Tuning a nanobody against a bacterial nucleotidyltransferase domain-containing protein

The target is a bacterial nucleotidyltransferase domain-containing protein: MNANVLTKATDILKKAGCTEVYLFGSQATGHAHANSDVDLGVFGLSPSLFFRTHFELENALNMKVDLVDFDYERSFYEMLNSIGELKKIG

The starting binder is a nanobody, numbered sequentially along its chain: QLQLVESGGGLVQAGGSLRLSCTASGSASYMGWFRQGPGKEREFVASIDVSSGETYYVDSVKGRFTISRDNAKNTLYLQMNSLKSEDTAVYYCAALSYYDYRSKYHWGKGTRVTVSS

Predicted complex (target, then binder):
């Protein structure tokens, strides 16, 4: 995945109020294929903004995005962090 | 497969009101309304977090549109007041569901709203 995609994603998520932005999954581990999903995890996103923000990400990136709110999926965040499968991008 | 069926679209005069309905065959984490105007891309209108009831609106509809949900009927509503010609669009009911940290969109077929001046 090129750096322009990560910059677009980070900009959108920060403008939506996210305090931290992470990449995980195949894009973070270097096993991504051309049609791979973008797996993003965030802290600080208001629940009311989730659906709009997810739609905005997919439109801007022209890619399938899985967005995980780590404020609610804290154990998933901790599991990924403990096995070294998170990359902080913002 | 989550099925979404919209109704309530039609022709209405500017300044008028219309209520859209969307019946869902099951549950989702978020539900919302999107619209696609003539020659435009589909855009976000409003959403509701099903568990908390929190709502969000695009600025252009704040104060005019109200999203709500009847949990017992699995039905989503969009009350549209003070309609303007720029609200003319096909309105789509949408749902965002999660399974195993993956998201999936579900879309209705849309209901047409035409606002005449």

All structures and binding effects described here are computed predictions, not measurements.

The first mutant combines Tyr56Asp and Arg102Lys, and its predicted binding places it far above the starting design. Binder Tyr56 lies against target Ser48, Leu49 and Arg52, and aspartate trades that packing for a salt bridge to the positively charged Arg52. Lys102 keeps the arginine's salt bridges to target Asp37 and Asp66, while the backbone of binder Tyr57 gains a hydrogen bond to Arg52. The new charge pair is a plausible cause, though the two changes cannot be separated. Both carry forward, making this the incumbent, the best design so far.

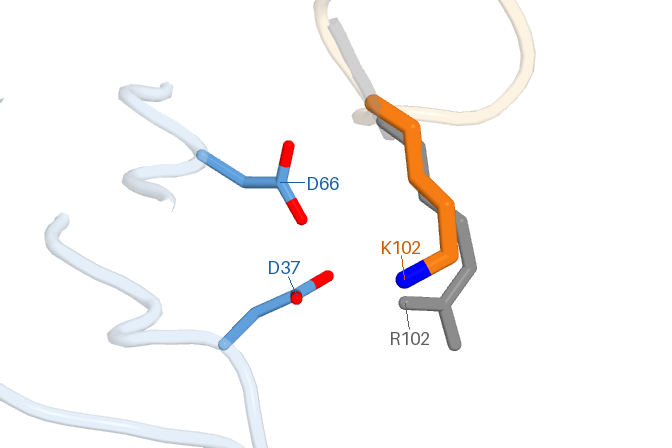
Arg102Lys beside target Asp37 and Asp66, with the old side chain in gray, the new one in orange and target residues in blue. Here and below, any dashes link polar atoms that lie close in one sampled model; the text goes by what most predictions agree on, which may be fewer bonds.

With Asp56Leu and Ser103Leu in place, the binder is predicted to fall far behind the incumbent. Leu56 recovers the tyrosine's packing but gives up the salt bridge to target Arg52. Leu103 reaches target Phe50, His54 and Leu67, but loses the hydrogen bonds that the serine's backbone makes to Lys64 and Asp66. Extra greasy contact seems a poor exchange for these polar links.

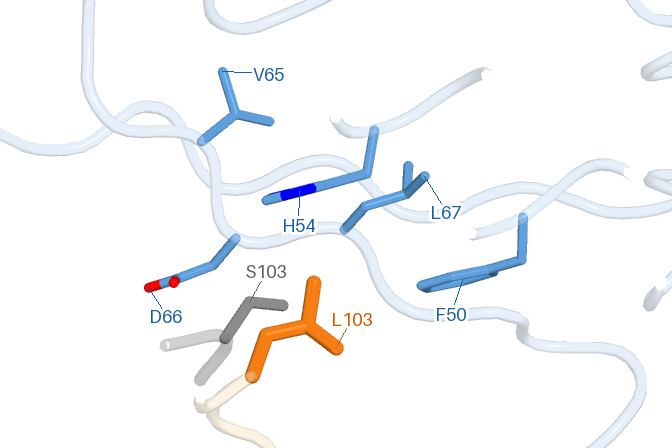
Ser103Leu among target Phe50, His54, Val65, Asp66 and Leu67.

Adding Tyr98Glu and Tyr101Ser is expected to make binding much weaker. In the incumbent, Tyr98 hydrogen bonds to the backbone of target Leu67, and Tyr101 rests on target Val68, Glu73 and Phe76. The mutant cannot be placed reliably on the target, so its contacts are unknown. Losing two rings could hurt, as could adding negative charge near an acidic surface.

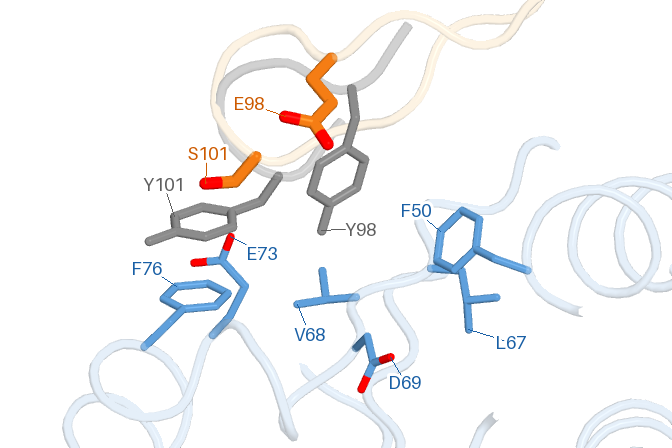
Tyr98Glu and Tyr101Ser with target Phe50, Leu67, Val68, Asp69, Glu73 and Phe76.

If Tyr30Asn and Asp49Leu are made, predicted binding is poorer. Binder Tyr30 touches both target Phe50 and Phe51, whereas the shorter asparagine reaches only Phe51. Leu49 settles against target Pro47, which the aspartate only grazes. The lost aromatic contact may outweigh that gain.

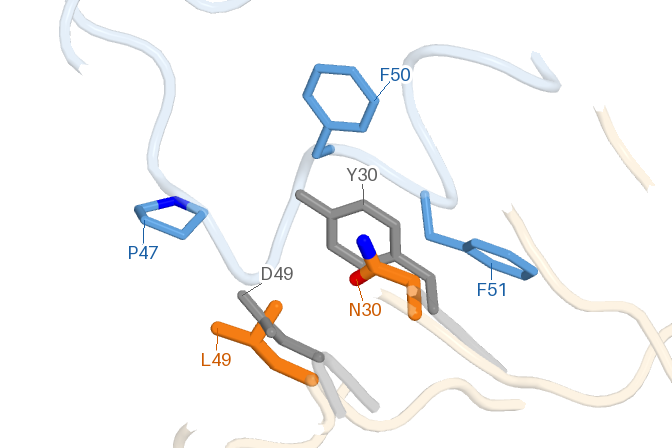
Tyr30Asn and Asp49Leu near target Pro47, Phe50 and Phe51.

Bearing Leu96Asn, the binder is modelled to bind far less strongly. Leu96 nestles against three target rings, those of Phe50, Phe51 and His54, and with asparagine no dependable bound structure emerges. The two side chains are similar in size, which suggests that a polar amide is unwelcome in this aromatic patch.

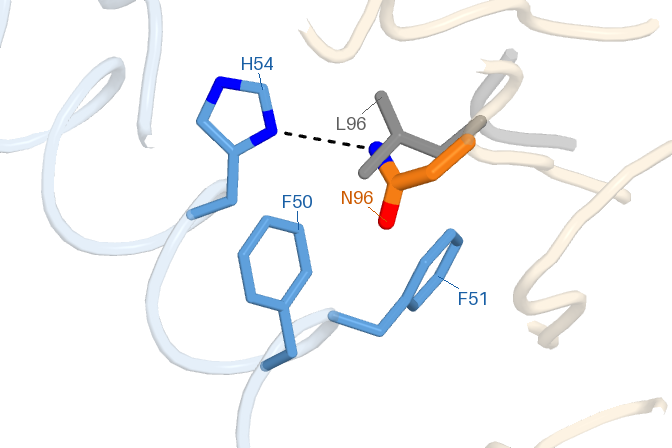
Leu96Asn beside target Phe50, Phe51 and His54.

The prediction for Ser47Val places it far below the incumbent. Serine and valine both contact target Phe51, but elsewhere binder Tyr101 leaves target Val68 and binder Tyr105 loses its hydrogen bond to target His54. Although some new packing appears, the branched valine may nudge the nanobody into a less favorable seating.

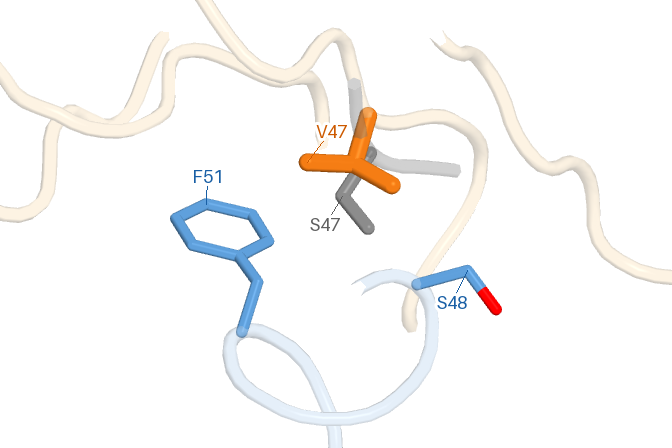
Ser47Val next to target Ser48 and Phe51.

With Ser47Thr and Thr55Ala in place, the binder is expected to underperform the incumbent. Thr47 still meets target Phe51, and binder position 55 only brushes target Ser48 with either residue. Binder Asp56 picks up contact with target Leu49, but the hydrogen bond from the binder's Tyr57 backbone to target Arg52 disappears. That loss may contribute, though neither change can be singled out.

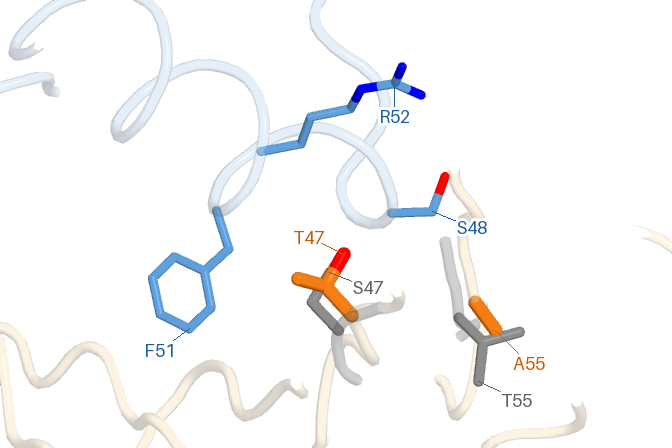
Ser47Thr and Thr55Ala with target Ser48, Phe51 and Arg52.

Adding Leu96Ser is predicted to weaken binding greatly, and the mutant has no trustworthy placement on the target. Serine is both smaller and more polar than leucine, so it probably cannot supply the hydrophobic surface that target Phe50, Phe51 and His54 rest against.

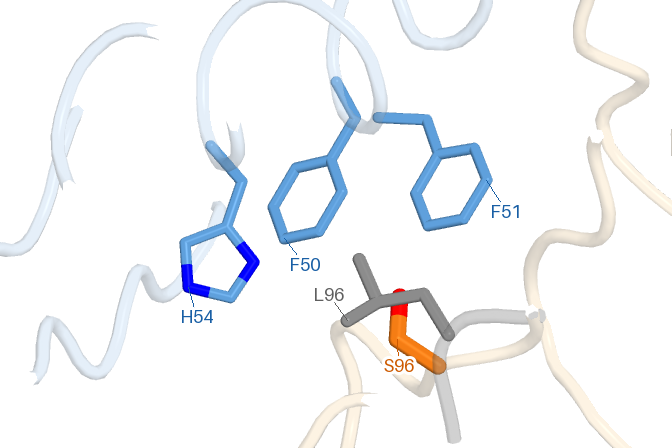
Leu96Ser beside target Phe50, Phe51 and His54.

If Leu96Tyr and Lys102His are made, computed binding is much poorer. Tyr96 keeps target Phe50 and Phe51 but loses His54. Histidine, shorter than lysine and mostly uncharged, forfeits the salt bridges to target Asp37 and Asp66 and finds no lasting partner. Binder Tyr101 and Ser103 lose packing too. An oversized ring, a missing charge or both could be responsible.

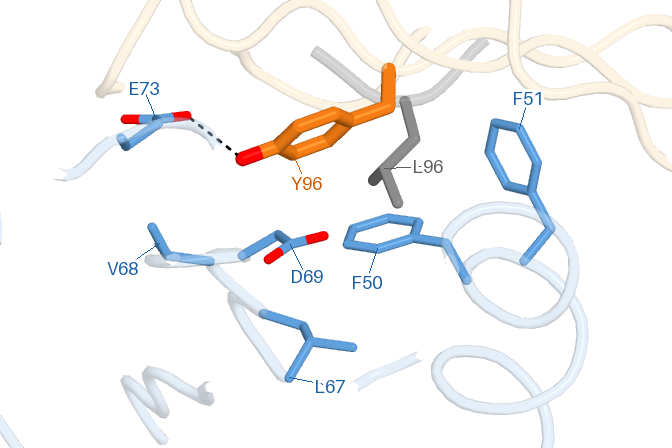
Leu96Tyr, with the old binder laid onto the new pose, near target Phe50, Phe51, Leu67, Val68, Asp69 and Glu73.

Bearing Ser103Thr and Tyr105Trp, the binder is predicted to bind more strongly. Thr103 keeps its backbone hydrogen bonds to target Lys64 and Asp66, extends its packing from His54 to Phe50, and hydrogen bonds to His54 and the Val65 backbone. Trp105 covers target Phe51, His54 and Phe55 as the tyrosine does, retaining the hydrogen bond to His54 but not the one to the Phe55 backbone. Together they seem to add nonpolar surface while sparing most polar links. Both join the incumbent.

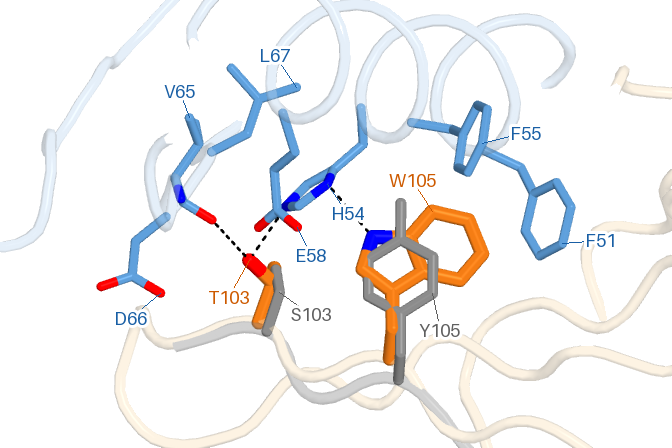
Ser103Thr and Tyr105Trp with target Phe51, His54, Phe55, Glu58, Val65, Asp66 and Leu67.

Modelling Asp49Val against the target places it above this new incumbent. Aspartate hardly reaches target Pro47, while valine sits against it. A proline ring offers a carboxylate no charge partner, so a small hydrophobic side chain is probably the better match. Val49 is kept as well.

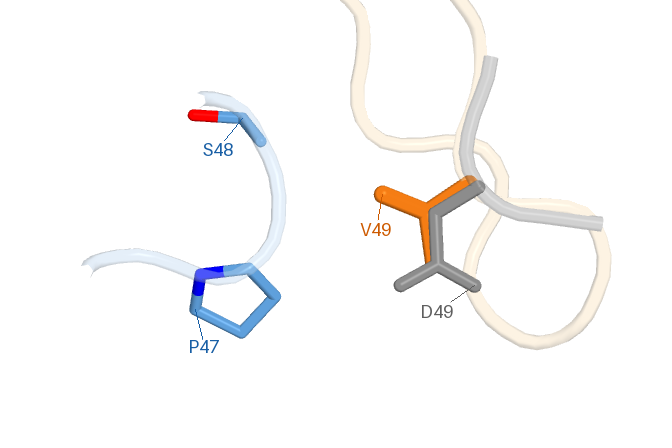
Asp49Val next to target Pro47 and Ser48.

With Lys102Arg and Trp105Tyr in place, restoring two starting residues, the binder is predicted to trail the incumbent by a wide margin. Arginine leans on target Asp66 just as lysine now does. Tyr105 touches the same three target rings as tryptophan, but swaps the hydrogen bond with His54 for bonds to the backbone of Phe51 and Phe55. These modest differences do not explain so large a drop.

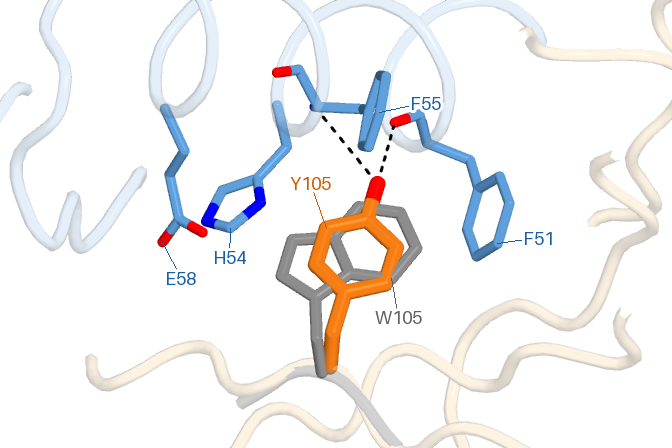
Trp105Tyr among target Phe51, His54, Phe55 and Glu58.

Adding Gly32Ile and Thr103Glu is expected to make binding far weaker, and no reliable complex is found. Binder Gly32 lies just within reach of target Phe51, where an isoleucine may not fit. Glutamate replaces the well-connected Thr103 and would bring negative charge close to target Asp66. Either change could be disruptive.

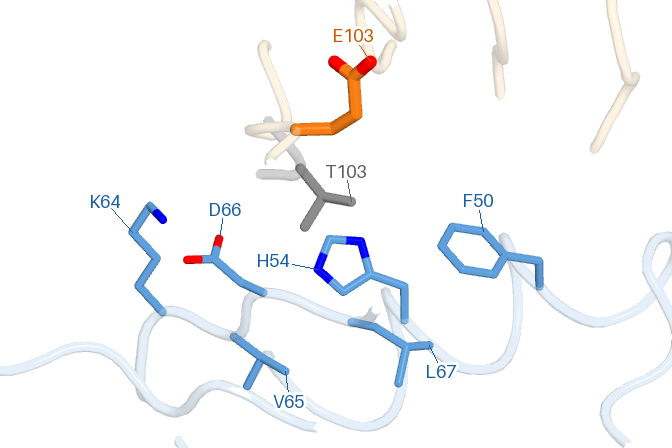
Thr103Glu with target Phe50, His54, Lys64, Val65, Asp66 and Leu67.

If Ser47Ile is made, predicted binding is much poorer. Isoleucine keeps target Phe51 and adds Ser48, while binder Glu54 and Tyr57 gain hydrogen bonds to target Ser48 and Arg52, respectively. The contacts alone do not account for the result, but it echoes valine and suggests that branched hydrophobic side chains fit badly here.

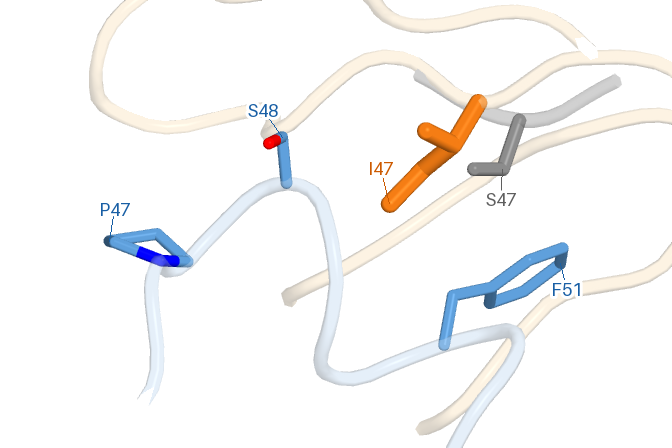
Ser47Ile near target Pro47, Ser48 and Phe51.

Bearing Ser47Gly and Leu96Val, the binder is computed to hold the target far less strongly. Gly47 loses target Phe51, and Val96 keeps the two phenylalanines but falls short of His54. Binder Thr103 also loses its packing against His54 and its hydrogen bonds to target Lys64 and Val65. Trimming both side chains appears to loosen the neighboring interface too.

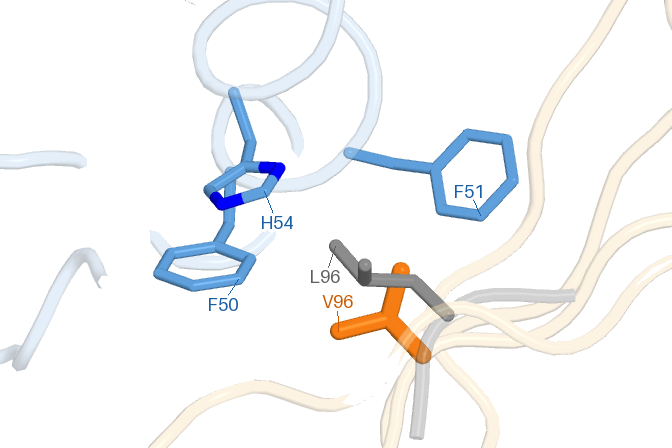
Leu96Val beside target Phe50, Phe51 and His54.

The prediction for Tyr30Phe with Ser47Glu places the pair below the incumbent. Phe30 preserves the tyrosine's contacts with target Phe50 and Phe51. Glu47 stays against Phe51 and adds hydrogen bonds to the target backbone at Phe51 and Arg52. The contacts give no clear reason for the decline, although partly burying a charge may carry a cost.

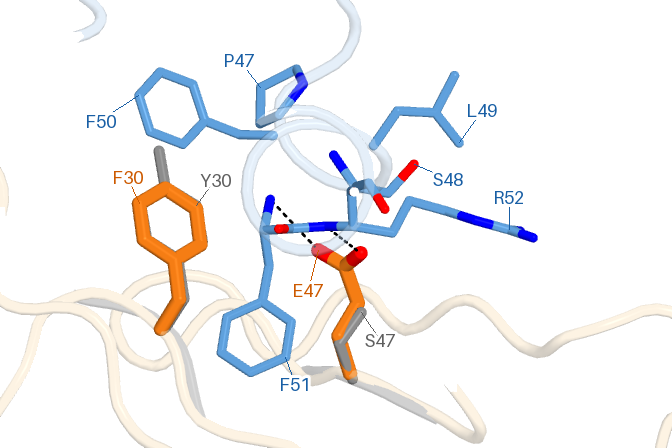
Tyr30Phe and Ser47Glu along target Pro47 through Arg52.

The best design overall carries Asp49Val, Tyr56Asp, Arg102Lys, Ser103Thr and Tyr105Trp. It has a confidently modelled interface and is predicted to bind far better than the starting nanobody.

Its sequence is: QLQLVESGGGLVQAGGSLRLSCTASGSASYMGWFRQGPGKEREFVASIVVSSGETDYVDSVKGRFTISRDNAKNTLYLQMNSLKSEDTAVYYCAALSYYDYKTKWHWGKGTRVTVSS

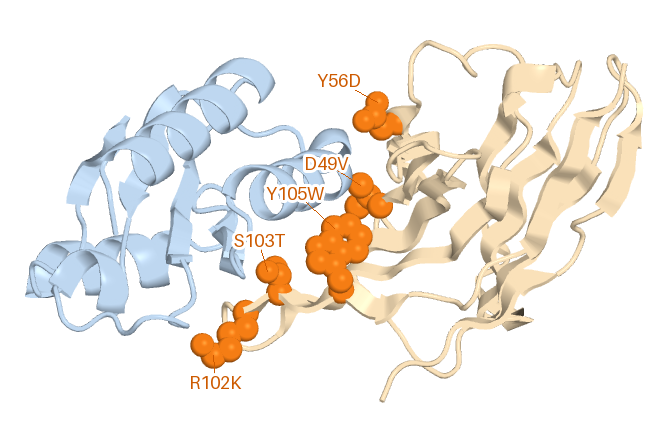
The whole final complex, with the target in pale blue, the binder in pale orange and the side chains that differ from the start as orange spheres.

The predictions favor a binder that covers the target's helical patch of Phe50, Phe51, His54 and Phe55 with hydrophobic and aromatic side chains. Leucine at binder position 96 is central, supported by Tyr30, Phe34, Phe44, Trp105 and Trp107. Beyond that patch, they favor valine at 49 against target Pro47, and tyrosines at 98 and 101 around target Glu73, with Tyr101 also covering Val68 and Phe76.

The favored polar partners are aspartate at binder position 56 for target Arg52, lysine at 102 beside target Asp66, and threonine at 103, which links target His54 with the stretch from Lys64 to Asp66. These choices, like Trp105, rest on paired changes, so their individual contributions are uncertain.

The clearest things to avoid are polar replacements for binder Leu96 and valine or isoleucine at 47, where no mutant improves on serine. Paired changes also caution against stripping the rings from positions 30, 98 and 101, or putting leucine or glutamate at 103. Extra contacts alone do not ensure better predicted binding, since each side chain also has to suit the space and chemistry of its site.